# Designing a minibinder against a Tsi6 domain-containing protein

A glycine sits in the middle of this site, leaving a bare spot on a helix flanked by arginines, tyrosines and a greasy patch. The target is a Tsi6 domain-containing protein from Nitrososphaerota, and the binder is a helical minibinder of 70 residues. None of these designs has been made or assayed, so every structure and outcome is a computed prediction.

Target sequence: MDERIQKIMEEKIHESSSRSNEITSLVRSLGQVKNPNVFGQGIIIGRLYNSFYYQSRRILKRNPTEQEFSEFIQLLKEHENEFLEISFS

Starting binder: NSDSEEEAREELIAILGFFRSQLDILLEAAKKVDASDPEELEAFIASVFAVFSDQADILEDFLDRVEALS

In silico complex, binder last:
Amino acid sequence: MDERIQKIMEEKIHESSSRSNEITSLVRSLGQVKNPNVFGQGIIIGRLYNSFYYQSRRILKRNPTEQEFSEFIQLLKEHENEFLEISFS
Amino acid sequence: NSDSEEEAREELIAILGFFRSQLDILLEAAKKVDASDPEELEAFIASVFAVFSDQADILEDFLDRVEALS
């Protein structure tokens, strides 16, 4: 994975917990979320995925390759404790 | 100046192109989601919120960069 993209994604992973209050407020406003923690984790991961694609297009001028996507997934797994332990209920 | 303005315009066009491609992906996912399955529906709603909220941040970061250059 490009070192500039990896640094950006690591920063975004570390920042994910700062949005927990916003996501919790969304869960409460919807009022019928069956699995709040899965829903909130899905939002965090979805945002990181969208950012990864954006940075690839911005910096590399192309979409990520399958190998680069696999490396992104591995990066998420290495840092999963930073966002999978957040409670949204 | 006009050179920095043209660069900002080109970057904004690229950002909007990226937003459109991500919305196309969400639209295709929407056609496949089983709305009678609450877990699938919630996962899709989470994906929609994730994309829109991140794209708002992308645009905000762009506007901050443009403002810092002015």
């Amino acid at each position: 994975m490009d070192e500039r993209i990896q640094k950006i994604m690591e920063e975004k992973i570390h920042e994910s917990s700062s949005r927990s209050n916003e996501i919790t407020s969304l869960v409460r406003s919807l009022g019928q979320v069956k699995n709040p923690n899965v829903f909130g984790q899905g939002i965090i991961i979805g945002r990181l995925y969208n950012s990864f694609y954006y940075q690839s297009r911005r910096i590399l001028k192309r979409n990520p390759t399958e190998q680069e996507f696999s490396e992104f997934i591995q990066l998420l797994k290495e840092h999963e404790n930073e966002f999978l332990e957040i409670s949204f209920s | 100046n006009s050179d920095s303005e043209e660069e900002a315009r080109e970057e904004l066009i690229a950002i909007l192109g990226f937003f459109r491609s991500q919305l196309d992906i969400l639209l295709e996912a929407a056609k496949k989601v089983d709305a009678s399955d609450p877990e699938e529906l919630e996962a899709f709603i989470a994906s929609v919120f994730a994309v829109f909220s991140d794209q708002a941040d992308i645009l905000e970061d762009f506007l901050d960069r443009v403002e810092a250059l002015s």

The glycine is target G46, and binder A50 lies over it. The binder's second helix runs along the site, from E42 at the target's V33–K34 loop to D57 at target R19 and R47. Its first helix contributes I15, F18 and Q22 around target N50, Y53, Y54 and R57. Each candidate is made from the incumbent, the best design so far, and compared with it. Changes always refer to the binder.

1. Is I25Q+E42R+F49M+S53D predicted to make the binder stick better? Binder E42 rests on target V33 and K34 and hydrogen-bonds to the K34 backbone. Binder F49 contacts target L26 and I43, binder S53 hydrogen-bonds to target R47, and binder I25 has no lasting partner. Result: No, predicted binding is far worse, and no reliable pose emerges. An arginine beside target K34 may be repelled, but these changes cannot be judged separately.

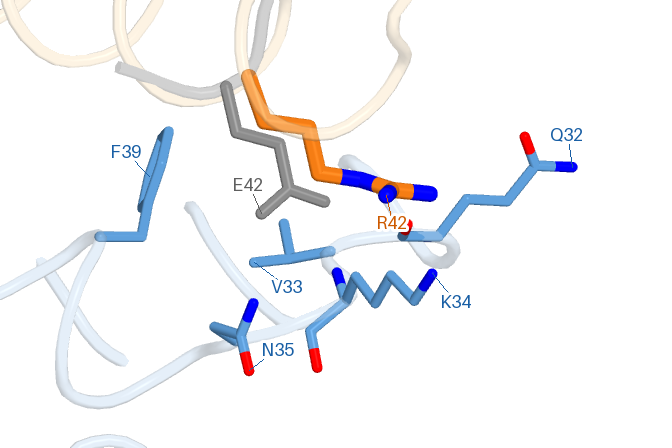
E42R near target V33, K34 and N35, with the old side chain gray, the new one orange and target residues blue. Only one of the repeated predictions is pictured each time, with dashes for its possible hydrogen bonds; the text counts only contacts that most of the models share.

2. Does E11L+F18S+P38D+D57I improve or worsen predicted binding? Binder F18 lies against target N50, Y53, Y54 and R57, and binder D57 forms salt bridges with target R19 and R47. Binder E11 and P38 only graze target Y54 and K34, respectively. Result: It worsens it. The binder adopts another pose, where L11 brushes target L84, S18 brushes target V38, and D38 and I57 hold nothing consistently. Losing both a ring and the salt bridges plausibly unseats it.

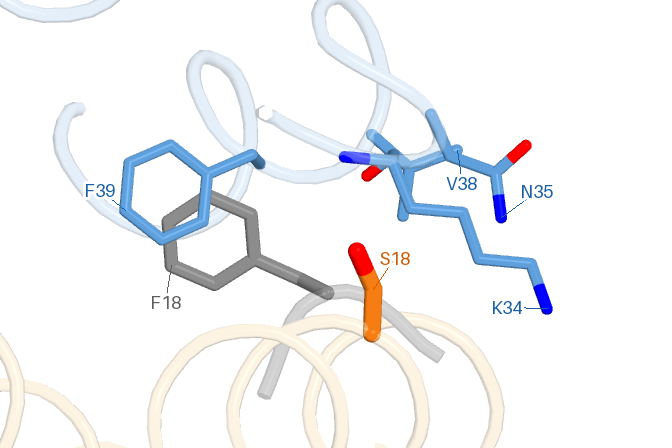
F18S with target K34, N35, V38 and F39.

3. Is E39R+I58L expected to make a better binder? Binder E39 has no regular partner, while binder I58 leans on target Y54. Result: No, a far worse one in the prediction, with no dependable placement. The charge reversal near the target's K34 loop or the altered branching against target Y54 could be responsible.

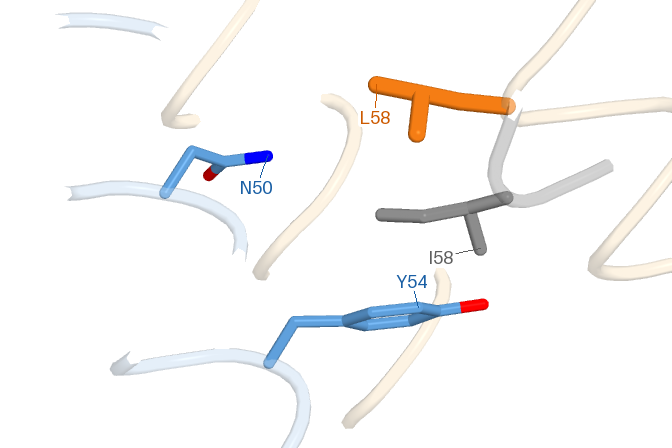
I58L with target N50 and Y54.

4. Does I15L+D54K give a tighter predicted grip? Binder I15, on the first helix, touches target Y54. Binder D54 nestles among target R47, N50 and S51, hydrogen-bonding to N50 and the S51 backbone. Result: No, predicted binding is much weaker, and the pose is uncertain. Lysine cannot accept hydrogen bonds through its side chain and brings positive charge toward target R47, making it the likelier culprit, though it is not tried alone.

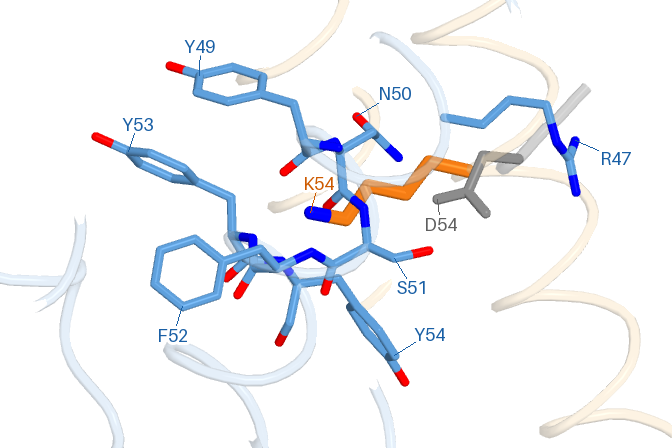
D54K among target R47, N50, S51 and Y54.

5. Will A50G help or hurt computed binding? The methyl group of binder A50 fits against target I43, G46 and R47. Result: It hurts. Glycine only skims those residues, although binder A46, F49 and V51 gain contact with target G42, F39 and N50, respectively. In this design, those gains apparently do not repay the lost methyl and glycine's poorer helix-forming tendency.

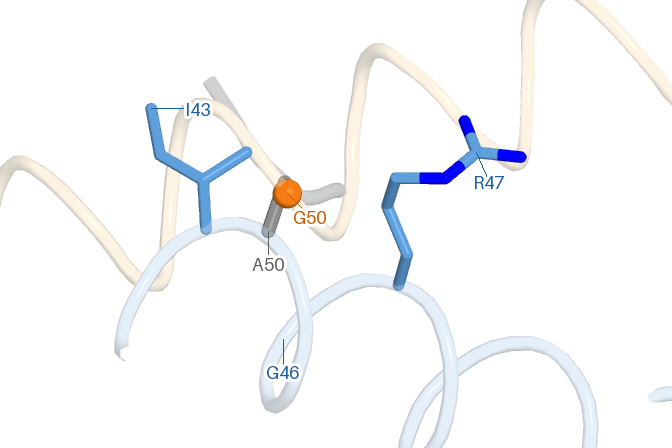
A50G opposite target I43, G46 and R47.

6. Is Q22T+E42H+V51N+I58Y a better binder in the prediction? Binder Q22 hydrogen-bonds to target N50, which binder V51 just reaches. Binder E42 holds the target's V33–K34 loop, and binder I58 meets target Y54. Result: No, a much worse one, lacking a trustworthy pose. Both ends of the second helix's contact strip are altered together, so the cause stays open.

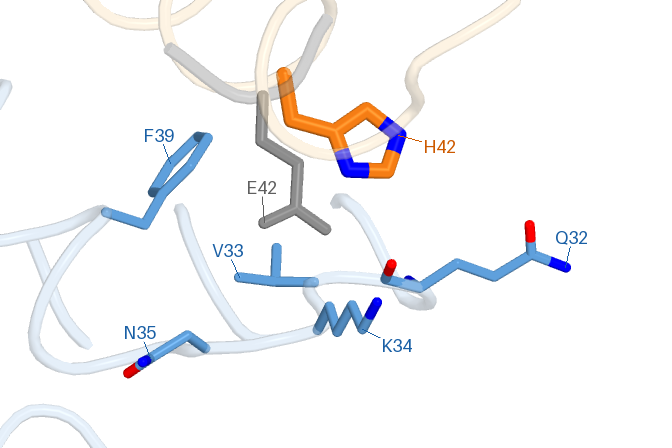
E42H beside target V33, K34, N35 and F39.

7. Should E39M+F49L make the modelled binder stick better? Binder E39 is free of steady contacts, and the ring of binder F49 covers target L26 and I43. Result: No, predicted binding falls sharply, and the binder finds no convincing position. Leucine may be too small for this greasy patch, but removing the acid at position 39 could also matter.

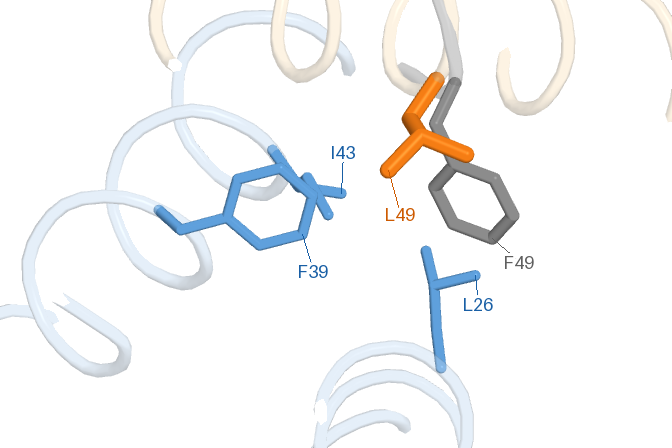
F49L facing target L26, F39 and I43.

8. Does I15V+F18R+I45L+F49V strengthen or weaken predicted binding? These are all hydrophobic contact positions. Binder I15 meets target Y54, binder F18 spans target N50, Y53, Y54 and R57, binder I45 meets target F39, and binder F49 meets target L26 and I43. Result: It weakens it greatly, leaving no credible pose. The valines shrink the nonpolar surface and the new arginine may be repelled by target R57, so several causes are plausible.

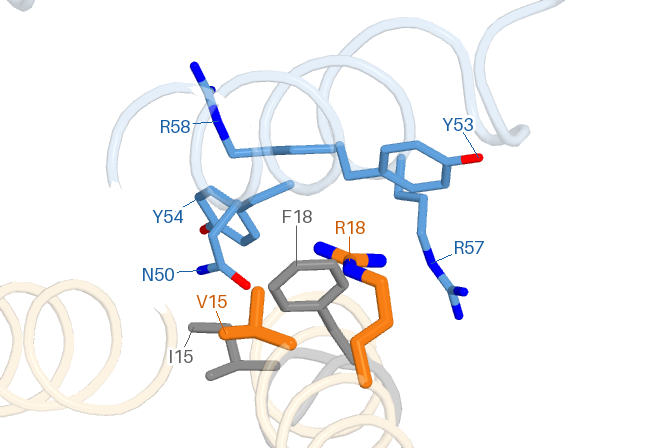
F18R and I15V near target Y53, Y54, R57 and R58.

9. Does E42D+A50N make a better binder, as computed? Binder E42 reaches the backbone of target K34, and binder A50 sits close over target G46. Result: No, a far worse one, with no reliable pose. Aspartate keeps the charge but may fall short of the loop, while asparagine may crowd the target helix.

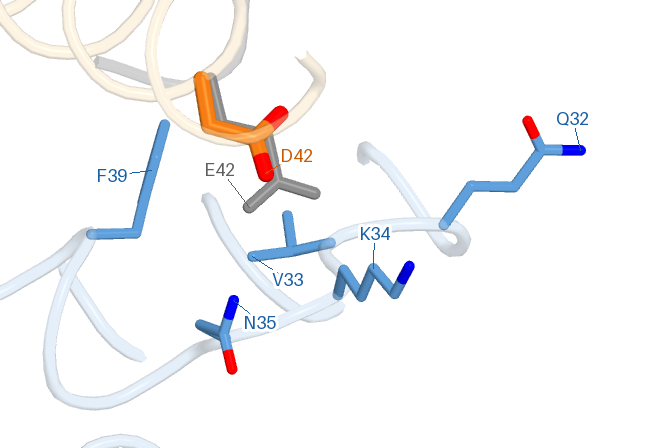
E42D near target V33, K34 and N35.

10. Is A50E predicted to make the binder hold on better? Binder A50 is enclosed by target I43, G46 and R47. Result: No, predicted binding is far worse, and no pose can be trusted. This single change implicates position 50 directly. Although target R47 offers an opposite charge, there is probably too little room between the helices for glutamate.

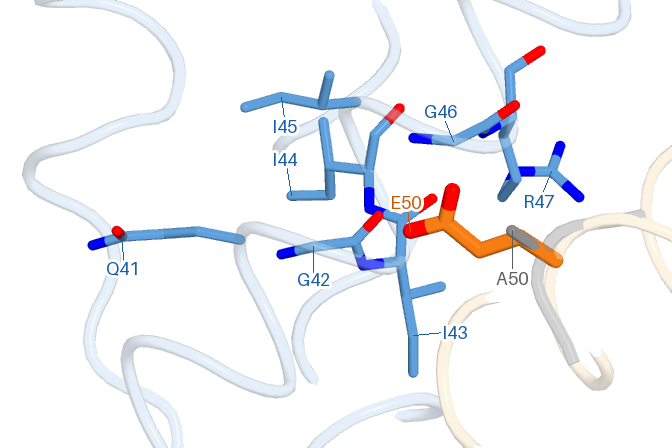
A50E against target G42, I43, G46 and R47.

11. Does E42F+A50S+D54T+D57L raise or lower predicted affinity? Binder E42 grips the target's K34 loop and binder A50 covers target G46. Binder D54 hydrogen-bonds to target N50 and S51, while binder D57 pairs with target R19 and R47. Result: It lowers it steeply, and the placement becomes unreliable. Stripping acids from a face that meets lysine and arginines is a likely cause, and the serine's own effect is unknown.

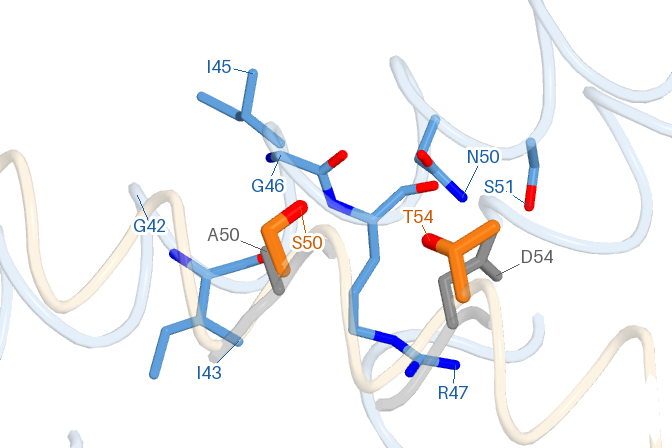
D54T and A50S with target G46, R47, N50 and S51.

12. Is S21E expected to give a better binder? Binder S21, on the first helix, makes only glancing contact with target R57. Result: Yes, predicted binding improves, and this candidate becomes the incumbent. Binder E21 forms a salt bridge with target R57, while binder Q22 loses its hydrogen bond to target N50. The longer, negatively charged side chain seems to more than cover that loss.

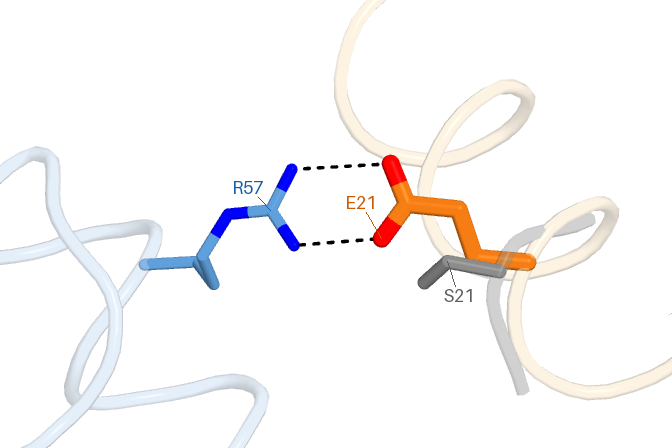
S21E beside target R57.

13. Does I25F make the binder stick better in the model? Binder I25, a turn further along the first helix, has no consistent contact with the target. Result: No, predicted binding is far worse. Phenylalanine finds no partner either, and binder D54 loses a hydrogen bond to target S51. These contacts do not explain so large a drop.

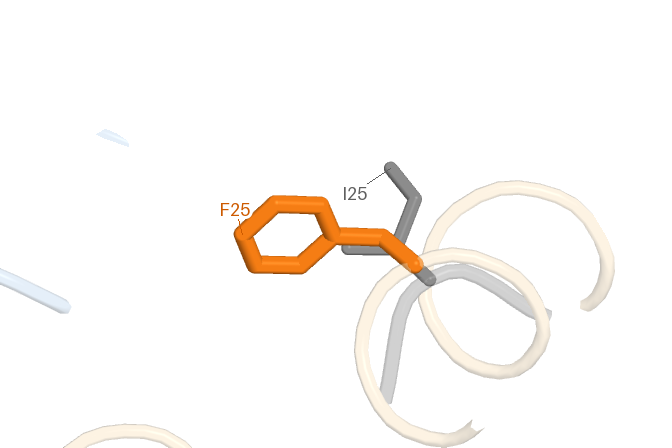
I25F, with no target residue close enough to be drawn.

14. Does S47F+A50G improve or worsen computed binding? Binder S47, on the second helix, has no steady partner, and binder A50 fits against target I43, G46 and R47. Result: It improves it, and both changes join the incumbent. Binder F47 lies across target I45, G46 and Y49, while binder G50 only skims the alanine's former partners. Binder Q22 gains target Y49 and Y53, and binder A46 gains target G42. Lost are the contacts of binder I15 with target Y54 and binder F49 with target I43, along with a hydrogen bond from binder D54 to target S51. Since A50G alone hurt the starting design, the ring probably helps, perhaps with glycine letting it approach, but S47F is never tried alone.

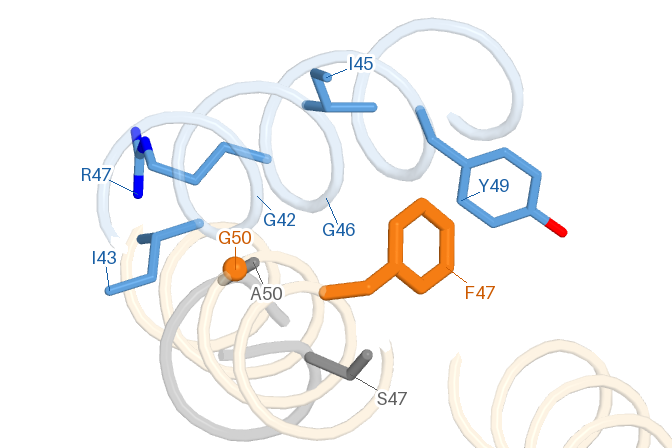
A50G and S47F with target I43, I45, G46, R47 and Y49.

15. Does F18H+Q22T+I25F+S53L make a better predicted binder? Binder F18 lies against target N50, Y53, Y54 and R57. Binder Q22 hydrogen-bonds to target Y49 and touches Y53, binder I25 now grazes target Y49, and binder S53 touches and hydrogen-bonds to target R47. Result: Yes, it does, and the whole set is carried forward. Binder H18 keeps a ring against target Y53, Y54 and R57 and adds hydrogen bonds to N50 and R57. Binder T22 also hydrogen-bonds to target R57, binder F25 settles on target Y49, and binder L53 lies along target R47. Binder I15 regains target Y54 and binder E21 engages target R57 and N63 further, though binder V51 leaves target Y49. No single change can claim the gain. I25F, harmful alone earlier, now has a partner, which suggests its value depends on its surroundings.

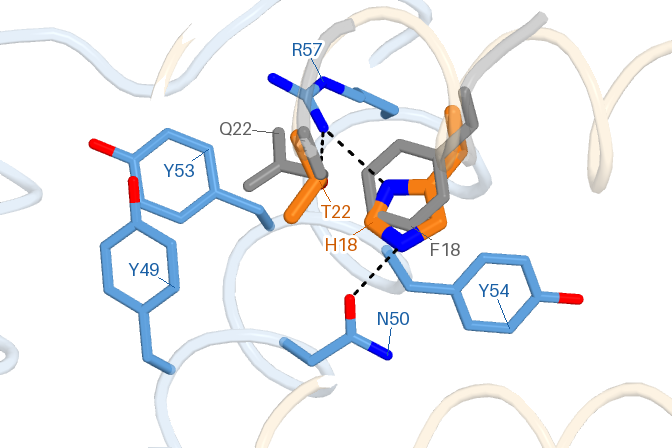
F18H and Q22T among target Y49, N50, Y53, Y54 and R57.

16. Is A30G predicted to make the binder stick better? Binder A30, late in the first helix, makes no regular contact with the target. Result: No, predicted binding stays roughly where it was, and the incumbent remains. Glycine makes no contact either, and binder E42 slips off target V33. The position is probably too far from the interface to matter much.

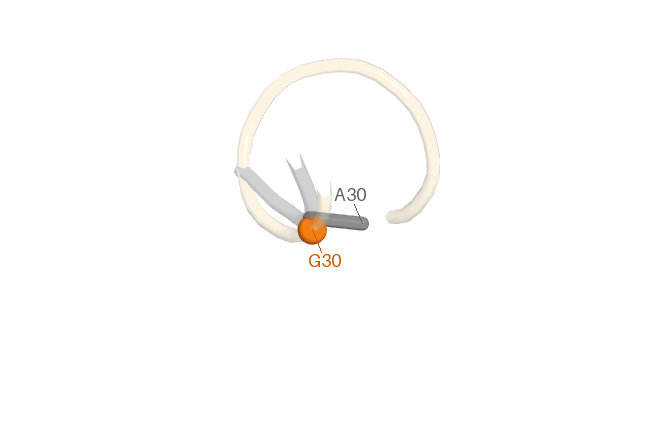
A30G, with no target residue near enough to be shown.

17. Does H18V+I45F+F47V+Q55Y help or harm predicted binding? Binder H18 hydrogen-bonds to target N50 and R57 and rests on Y53 and Y54. Binder I45 touches target F39, binder F47 covers target I45, G46 and Y49, and binder Q55 hydrogen-bonds to target N50. Result: It harms it greatly. Binder V18 touches target Y54 and R57 without hydrogen bonds, and binder V47 reaches only target G42. Binder F45 still meets target F39, while binder Y55 merely brushes target N50. Binder T22 switches from target R57 to N50, and binder I15 and E21 lose their packing against target Y54 and R57, respectively. Trading the rings at 18 and 47 for valines probably costs most, though neither change is isolated.

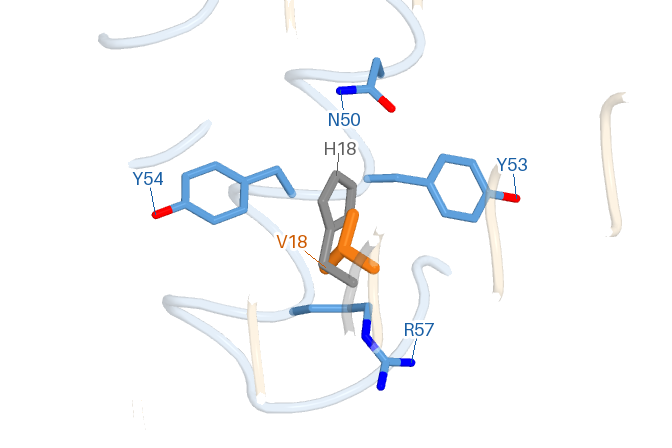
H18V with target N50, Y53, Y54 and R57.

18. Is E39D expected to make a better binder? Binder E39, early in the second helix, has no lasting partner. Result: No, it is about the same in the prediction, so the change is not kept. Binder D39 does form a salt bridge with target K34. Such a pair at the edge of the site may be worth little because water competes for both charges.

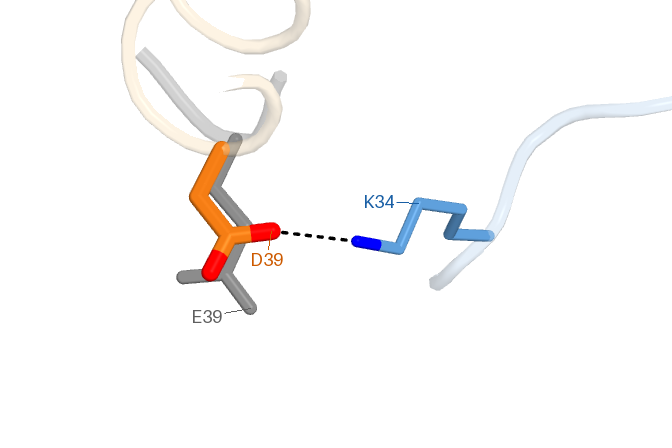
E39D beside target K34.

The best design overall is candidate 15, carrying F18H+S21E+Q22T+I25F+S47F+A50G+S53L. It is predicted to bind far better than the starting design, with a confidently modelled interface.

Final binder: NSDSEEEAREELIAILGHFRETLDFLLEAAKKVDASDPEELEAFIAFVFGVFLDQADILEDFLDRVEALS

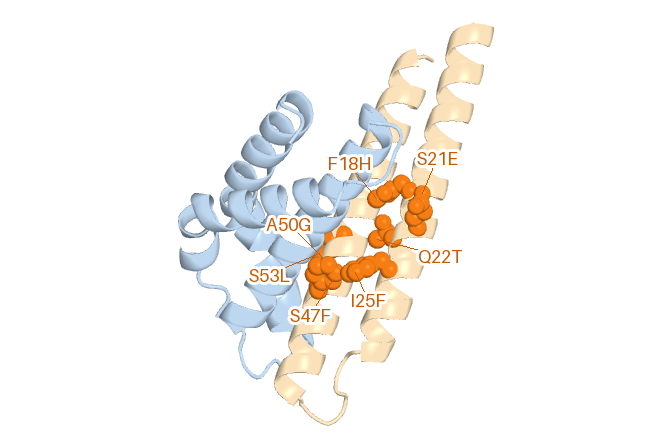
The whole final complex, with the target pale blue, the binder pale orange and side chains that differ from the start as orange spheres.

The predictions favor acids facing the target's positive charges: binder E21 at target R57, binder D54 and D57 around target R47 and R19, and binder E42 at the target's K34 loop. Of these, only the gain from E21 is shown by a single change. They also favor a ring at binder position 18 against target Y53 and Y54, with histidine adding hydrogen bonds, supported by binder T22 at target R57 and binder Q55 at target N50.

The nonpolar contacts come from binder F47 and F25 around target Y49, binder F49 on target L26, L30 and F39, and binder I45 and A46 on target F39. Binder L53 lies along target R47, and binder I15 and I58 meet target Y54. Over target G46, the predictions favor a very small residue at binder position 50: alanine, or glycine when F47 accompanies it.

They argue against larger polar side chains at position 50 and, less directly, against shrinking the contact rings or replacing the interface acids with basic or uncharged residues. Phenylalanine at position 25 and glycine at position 50 each lower predicted binding when tried alone, so they are favored only in the company they keep in the final design.